# Substitutions in a helical minibinder against a DUF2293 protein

The starting design was a 69-residue minibinder with two helices rich in arginine and lysine. It had no well-defined position on its target, the DUF2293 domain-containing protein from Nitratireductor sp.

Target sequence: MITRPGTMRQKEIARRLRALCPLMPLADFNFVLETALAGHLRHLPPSIALQQALTSRIRHAHSEYDALLAEGYDRDSARHFVLDELNAVLARWGSHLRVAPDDDA

Starting design: NEEPDPNETPEERRERRRRRIRIYKKRLRYLRRKIRRLSRSGSPRARKRLAKYKRIEKQLEAKLAALLA

Backbone model:
Amino acid sequence: MITRPGTMRQKEIARRLRALCPLMPLADFNFVLETALAGHLRHLPPSIALQQALTSRIRHAHSEYDALLAEGYDRDSARHFVLDELNAVLARWGSHLRVAPDDDA
Amino acid sequence: NEEPDPNETPEERRERRRRRIRIYKKRLRYLRRKIRRLSRSGSPRARKRLAKYKRIEKQLEAKLAALLA
């Protein structure tokens, strides 16, 4: 039976991630899966935790997001500025997901 | 221009430059929209944010000017 915490949740998130980003590099896949299962995201629905982990990974590892924050941009502006980079990474990973601009923007 | 990259063609260099110009112009439009909205508010919080965004706008204008030179 289930002896490890999150076995069904881990399978669900992994299945969703493979379907969402079929061409994703293995290292990024493992990182996103681990992040989506982190304690601070455990109370979220699997689809929400996955999207937060995925976009966080792309921003920090595959965009200018951290550099923009270091230059003094706030998070809302930095997220808006890297949106094209984020969506380009998603496209390269075979995803049909496209993140839209923030509601306040 | 006399700074060739051994692996980059002149056409690739021009395309990279055009992409950065487009990016910076989009960011400027966004910042200017935020600055206009904050300018109408008048609140102490809006004034603080306005000063920050005007600094960022100036930095971005300098980056864009460097690409256009």

All structures and binding outcomes here came from computation, not measurement. Each candidate was made from, and compared with, the best design so far, called the reference. Substitutions always refer to the binder.

## K63N

K63N, in helix 2, scored level with the starting design, which remained the reference. Asn63 made no persistent contact with the target, and Lys63 had offered no reliable geometry for comparison.

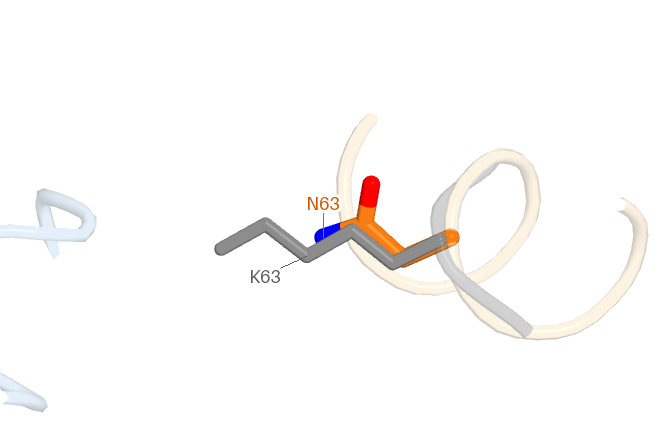
K63N with the old binder overlaid on the new pose and no target residue in range; close-ups show old side chains gray, new ones orange and target residues blue. In every panel, a dashed line is a polar contact in that particular model; only those that persist from model to model count as bonds in the text.

## R37E, R40A and Q59D

R37E and R40A in helix 1, with Q59D in helix 2, were predicted to bind more tightly, and this candidate became the reference. None of the new residues held a contact, yet the binder now had a defined pose. Trimming its large positive charge may have eased repulsion within the helices, though the contacts could not confirm this or single out a substitution.

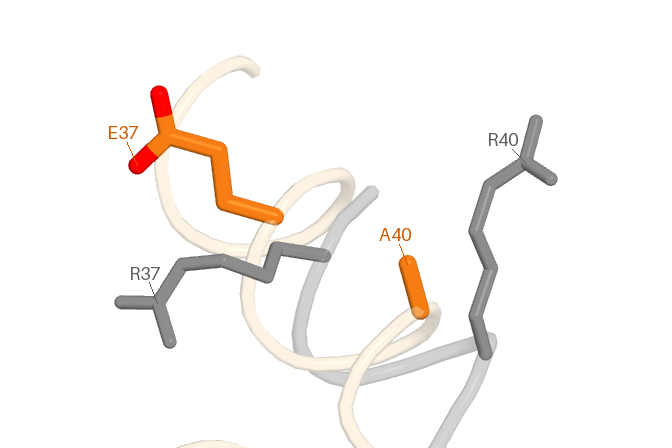
R37E and R40A, with no target residue near enough to draw.

## R27H, L31T and Y53F

Combining R27H and L31T in helix 1 with Y53F in helix 2 scored far below the reference. Arg27 had formed a salt bridge with target Glu71 and lain against target Phe81, while Leu31 grazed target Tyr73. Tyr53 had rested on target Asp74 and hydrogen-bonded to it. Histidine lacks arginine's reach and dependable charge, and phenylalanine has no hydroxyl, so either loss could explain why the pose became uncertain.

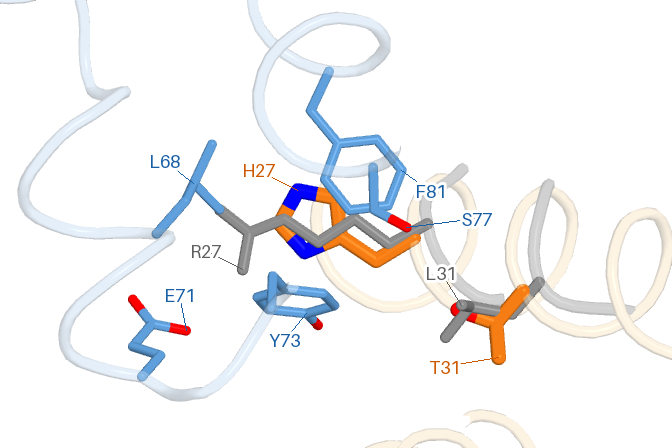
R27H and L31T overlaid on the earlier pose, near target Glu71, Tyr73 and Phe81.

## K63R

With K63R, the binder was predicted to bind more weakly. Lys63 had only brushed target Glu71, yet arginine left the binder without a reliable pose. The charge was preserved, so side-chain shape may have mattered, but so faint a contact explained little.

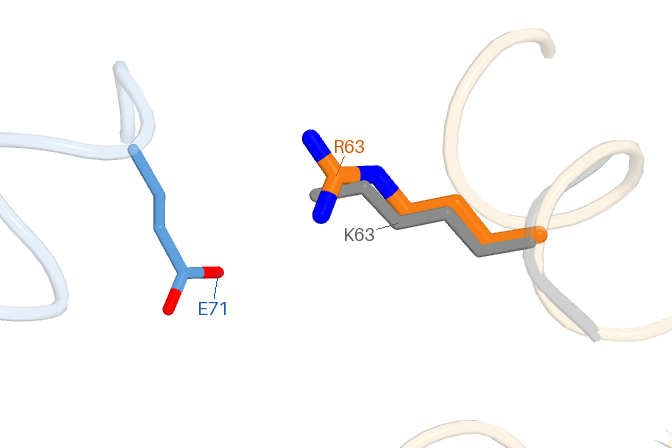
K63R overlaid on the earlier pose, beside target Glu71.

## R27Y, Y30W and R49V

R27Y and Y30W in helix 1, plus R49V in helix 2, scored far below the reference, and no dependable pose emerged. Tyrosine could not reproduce the salt bridge from Arg27 to target Glu71. Tyr30 had nestled against target Ser77, His80 and Phe81, where tryptophan may have been too bulky. Arg49 had no lasting contact to lose.

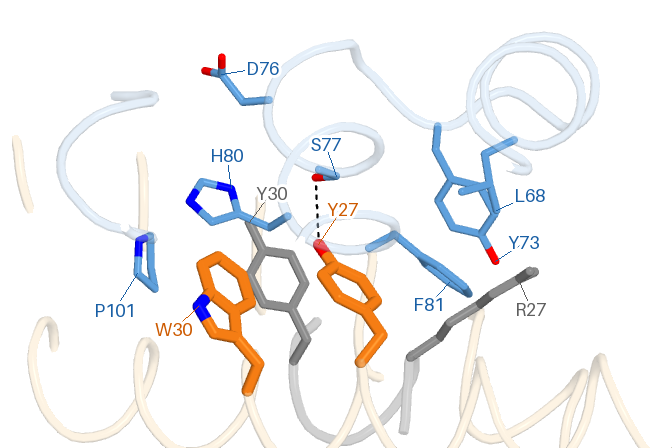
R27Y and Y30W near target Leu68, Ser77, His80 and Phe81.

## R27I, L31F and I56L

The candidate carrying R27I, L31F and, in helix 2, I56L was predicted to bind much more weakly and could not be placed reliably. Isoleucine removed the charge that Arg27 had presented to target Glu71. The other two substitutions reshaped side chains beside target Tyr73, which Leu31 had skimmed and Ile56 had leaned on. Their separate effects were unresolved.

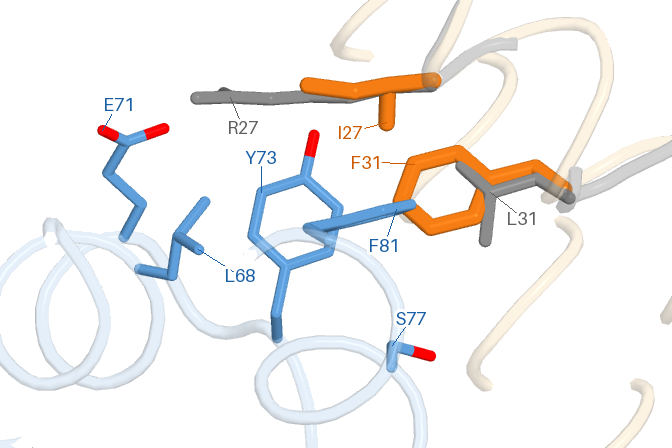
R27I and L31F overlaid on the earlier pose, near target Glu71, Tyr73 and Phe81.

## K26Q, K52M and Y53V

K26Q in helix 1, alongside K52M and Y53V in helix 2, scored below the reference. Lys26 had paired with target Asp84, Lys52 had lightly touched target Gly72 and Asp74, and Tyr53 had hydrogen-bonded to that same aspartate. Removing two positive charges and a hydroxyl opposite acidic residues plausibly accounted for the loss of a settled pose.

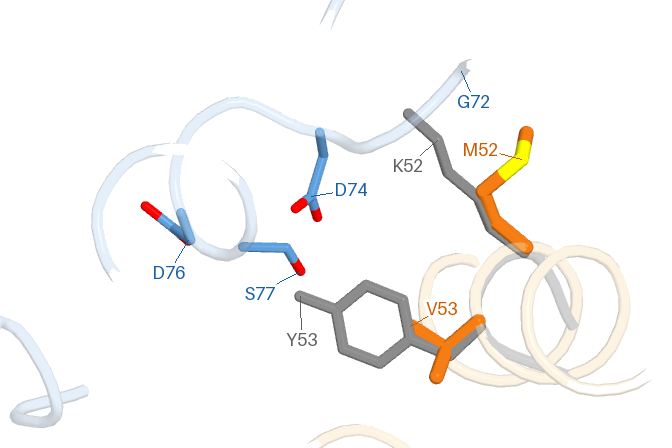
K52M and Y53V overlaid on the earlier pose, near target Gly72, Asp74 and Ser77.

## K63Y

K63Y alone was predicted to bind much more weakly. The marginal contact between Lys63 and target Glu71 gave way to an undefined pose. Since arginine had also fared poorly, while asparagine was neutral in the unplaced starting design, this position may have disliked large, flat groups.

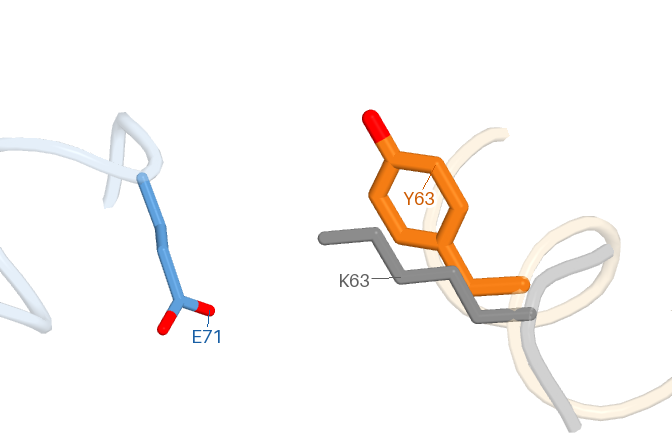
K63Y overlaid on the earlier pose, beside target Glu71.

## S39E

S39E, in helix 1, scored about the same as the reference and was not kept. Neither serine nor glutamate engaged the target consistently, and one more negative charge here brought no evident benefit.

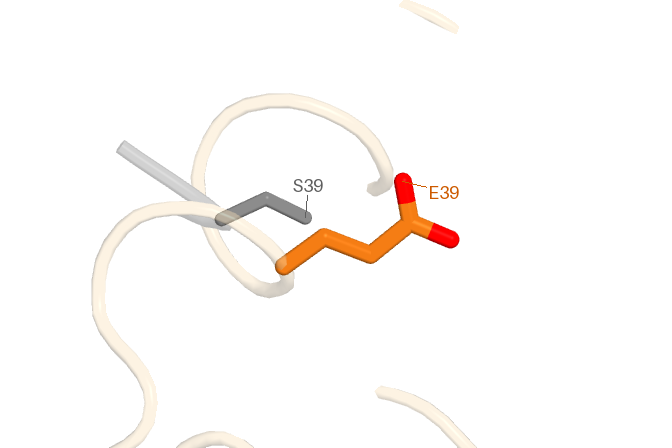
S39E, with no target residue near enough to draw.

## I23K, R45K and L50A

I23K in helix 1, with R45K and L50A in helix 2, scored above the reference and replaced it. Ile23 had made no regular contact, whereas Lys23 reached target Glu64 in a salt bridge. Positions 45 and 50 stayed out of the interface, and binder Tyr53 gained packing against target Tyr73. The new charge pair was an appealing explanation, but it arrived with two other substitutions and could not be credited alone.

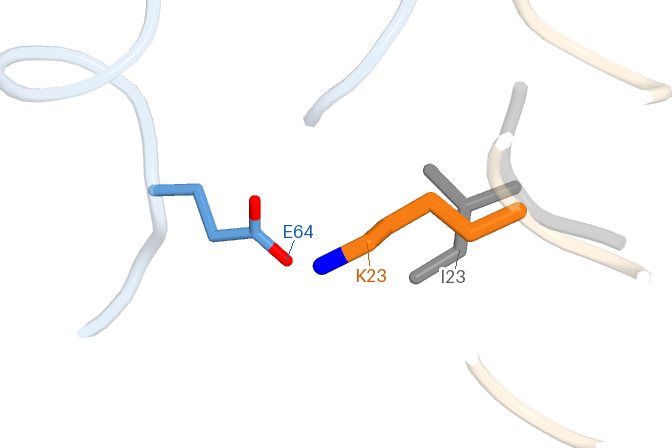
I23K beside target Glu64.

## I56H

I56H, in helix 2, was predicted to bind much more tightly and became the reference. Ile56 had packed against target Gly72 and Tyr73. Histidine kept both contacts and added a hydrogen bond to the Gly72 backbone. Its ring can lie against a surface while presenting a polar nitrogen, which probably suited the exposed backbone of this loop.

The wider interface shifted too. Binder Arg27 gained packing on target Leu68, binder Leu31 reached target Phe81, and binder Lys63 formed a salt bridge with target Glu71. In exchange, binder Tyr30 lost a hydrogen bond to target Ser77, and binder Tyr53 gave up its packing on target Tyr73 and a hydrogen bond to the backbone of target Asp74.

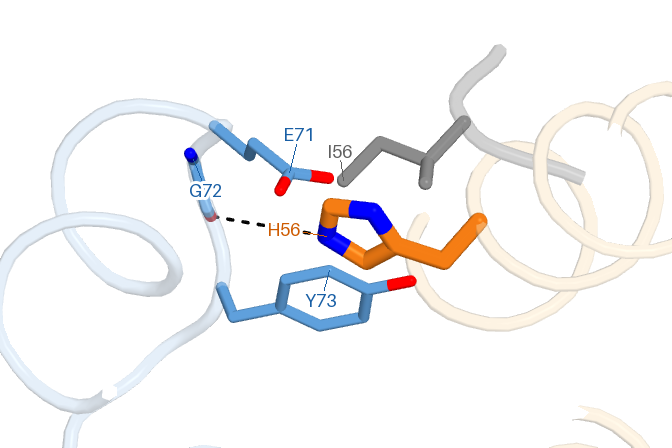
I56H beside target Glu71, Gly72 and Tyr73.

## N1K, R27V and R33H

N1K at the amino terminus, with R27V and R33H in helix 1, scored far below the reference. Asn1 had merely grazed target Glu64. Arg27 by now formed a salt bridge with that glutamate while lying across target Leu68 and Phe81, and Arg33 paired with target Asp103. Neither valine nor histidine was likely to sustain those bridges, which may be why no clear pose remained.

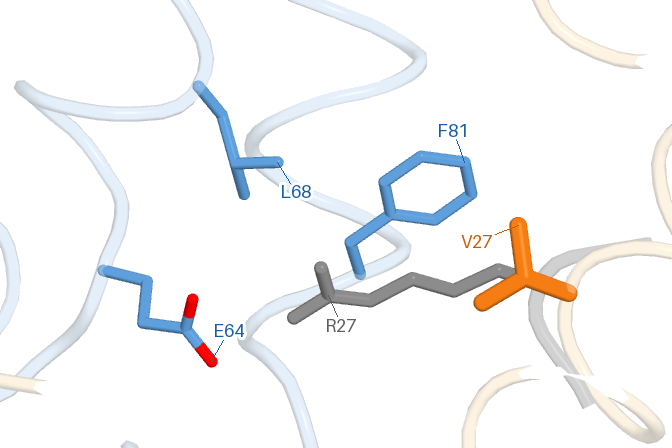
R27V overlaid on the earlier pose, near target Glu64, Leu68 and Phe81.

## K23E

The helix 1 charge reversal K23E scored on a par with the reference, which stayed in place. The salt bridge to target Glu64 vanished, Glu23 just touched target Phe81, and binder Arg27 lost its packing on target Leu68. A new bridge from binder Lys34 to target Asp103 may have compensated. The Lys23 bridge therefore appeared dispensable.

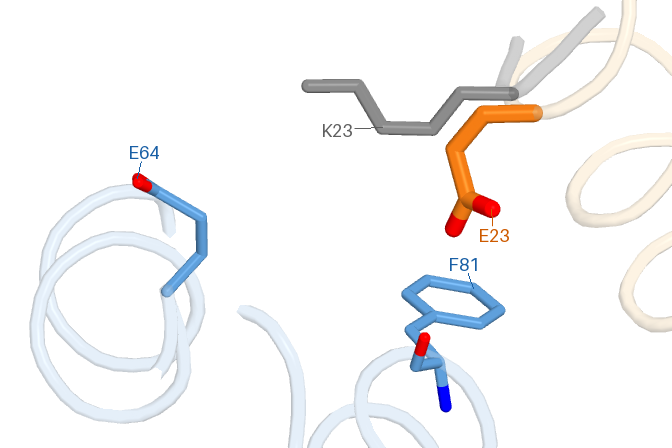
K23E near target Glu64 and Phe81.

## L31F, Y53R and L60V

L31F in helix 1, with Y53R and L60V in helix 2, was predicted to bind much more weakly. The local contacts gave little warning. Phe31 still met target Tyr73 and Phe81, Arg53 replaced the hydrogen bond to target Asp74 with a salt bridge, and Val60 brushed target Tyr73 as leucine had. However, binder Arg27 lost its packing on target Leu68, as did binder His56 on target Gly72, suggesting that the helices sat less snugly.

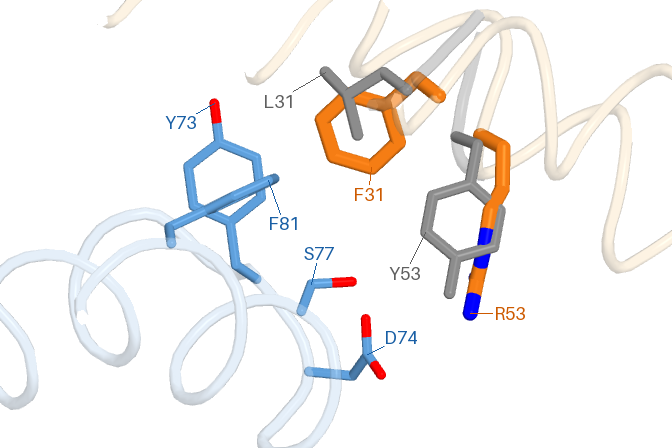
L31F and Y53R near target Tyr73, Asp74 and Phe81.

## N1Q, Y30H and H56F

N1Q at the terminus, Y30H in helix 1 and H56F in helix 2 together scored far below the reference and left the pose unresolved. Asn1 had made only glancing contact with target Glu64. Histidine offered a smaller, more polar ring than Tyr30 to target Ser77, His80 and Phe81, and phenylalanine could not keep the His56 hydrogen bond to target Gly72. Either could have been responsible.

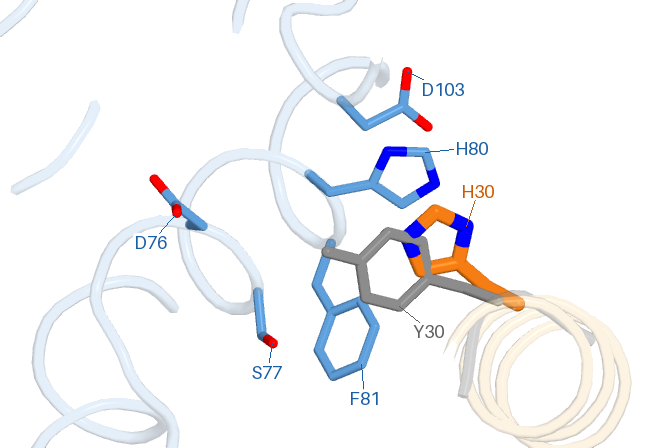
Y30H overlaid on the earlier pose, near target Ser77, His80 and Phe81.

## R33I, Y53A and H56F

With R33I in helix 1 and Y53A and H56F in helix 2, the binder was predicted to bind much more weakly and had no trustworthy placement. The three original side chains had made polar links to target Asp103, Asp74 and Gly72, respectively. All three replacements were nonpolar, so the combined loss of these links was the likely cause.

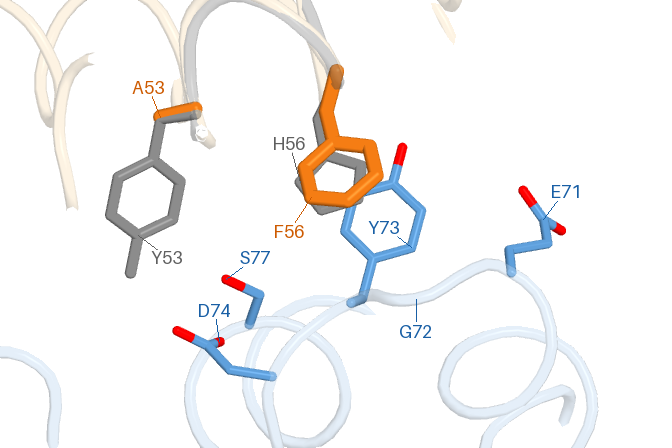
H56F and Y53A overlaid on the earlier pose, near target Gly72, Tyr73 and Asp74.

## K23F

K23F scored below the reference. Phe23 surrendered the salt bridge to target Glu64 and only skimmed target Glu85, while binder Arg27 slipped off target Leu68. K23E had suffered the same losses without penalty, so the difference may have been the lack of a compensating bridge, or a hydrophobic ring left in polar surroundings.

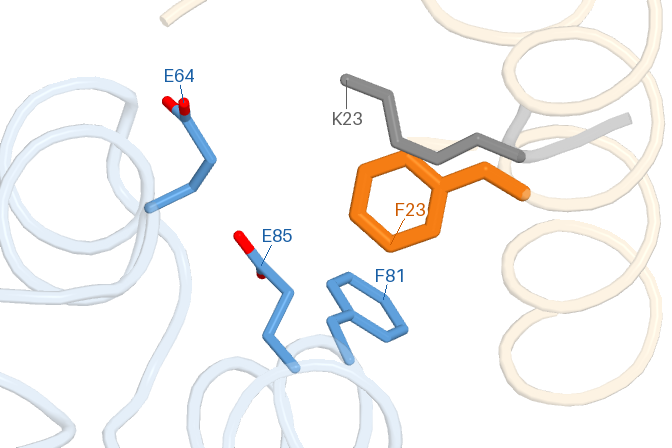
K23F near target Glu64, Phe81 and Glu85.

## N1S

N1S left predicted binding essentially unchanged and was not adopted. Serine lost the faint contact that Asn1 had made with target Glu64, suggesting that the terminus contributed little.

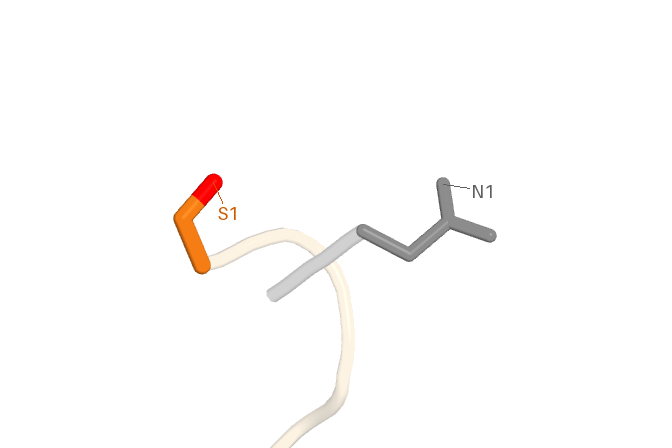
N1S with the old binder overlaid on the new pose and no target residue in range.

## The resulting design

The best design overall carried I23K, R37E, R40A, R45K, L50A, I56H and Q59D. It was predicted to bind far more tightly than the start, with a confidently modelled interface.

Final design: NEEPDPNETPEERRERRRRRIRKYKKRLRYLRRKIRELSASGSPKARKRAAKYKRHEKDLEAKLAALLA

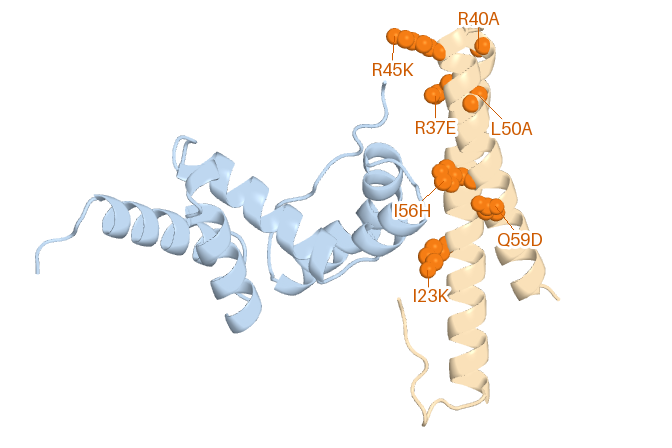
The final complex, with the target pale blue, the binder pale orange and side chains that differ from the start as orange spheres.

## What this target wants

The predictions favored a binder that covered the target's Leu68, Tyr73 and Phe81 and met the surrounding acids with positive side chains. On binder helix 1, Tyr30 and Leu31 supplied aromatic and aliphatic packing, while Arg27 both packed and paired with target Glu64. Binder Lys26 and Arg33 reached target Asp84 and Asp103. Binder position 23 accepted lysine or glutamate more readily than phenylalanine.

On helix 2, the clearest single gain was histidine at 56, which combined packing with a hydrogen bond to the backbone of target Gly72. Binder Tyr53 hydrogen-bonded to target Asp74, and position 63, facing target Glu71, favored lysine over arginine or tyrosine.

The predictions argued against replacing binder Arg27, resizing the side chains at 30 and 31, or stripping polar groups from 26, 33, 53 and 56, although that evidence came from combined substitutions. Extra positive charge away from the interface appeared unnecessary, and a new salt bridge was no guarantee of tighter predicted binding when packing was lost elsewhere.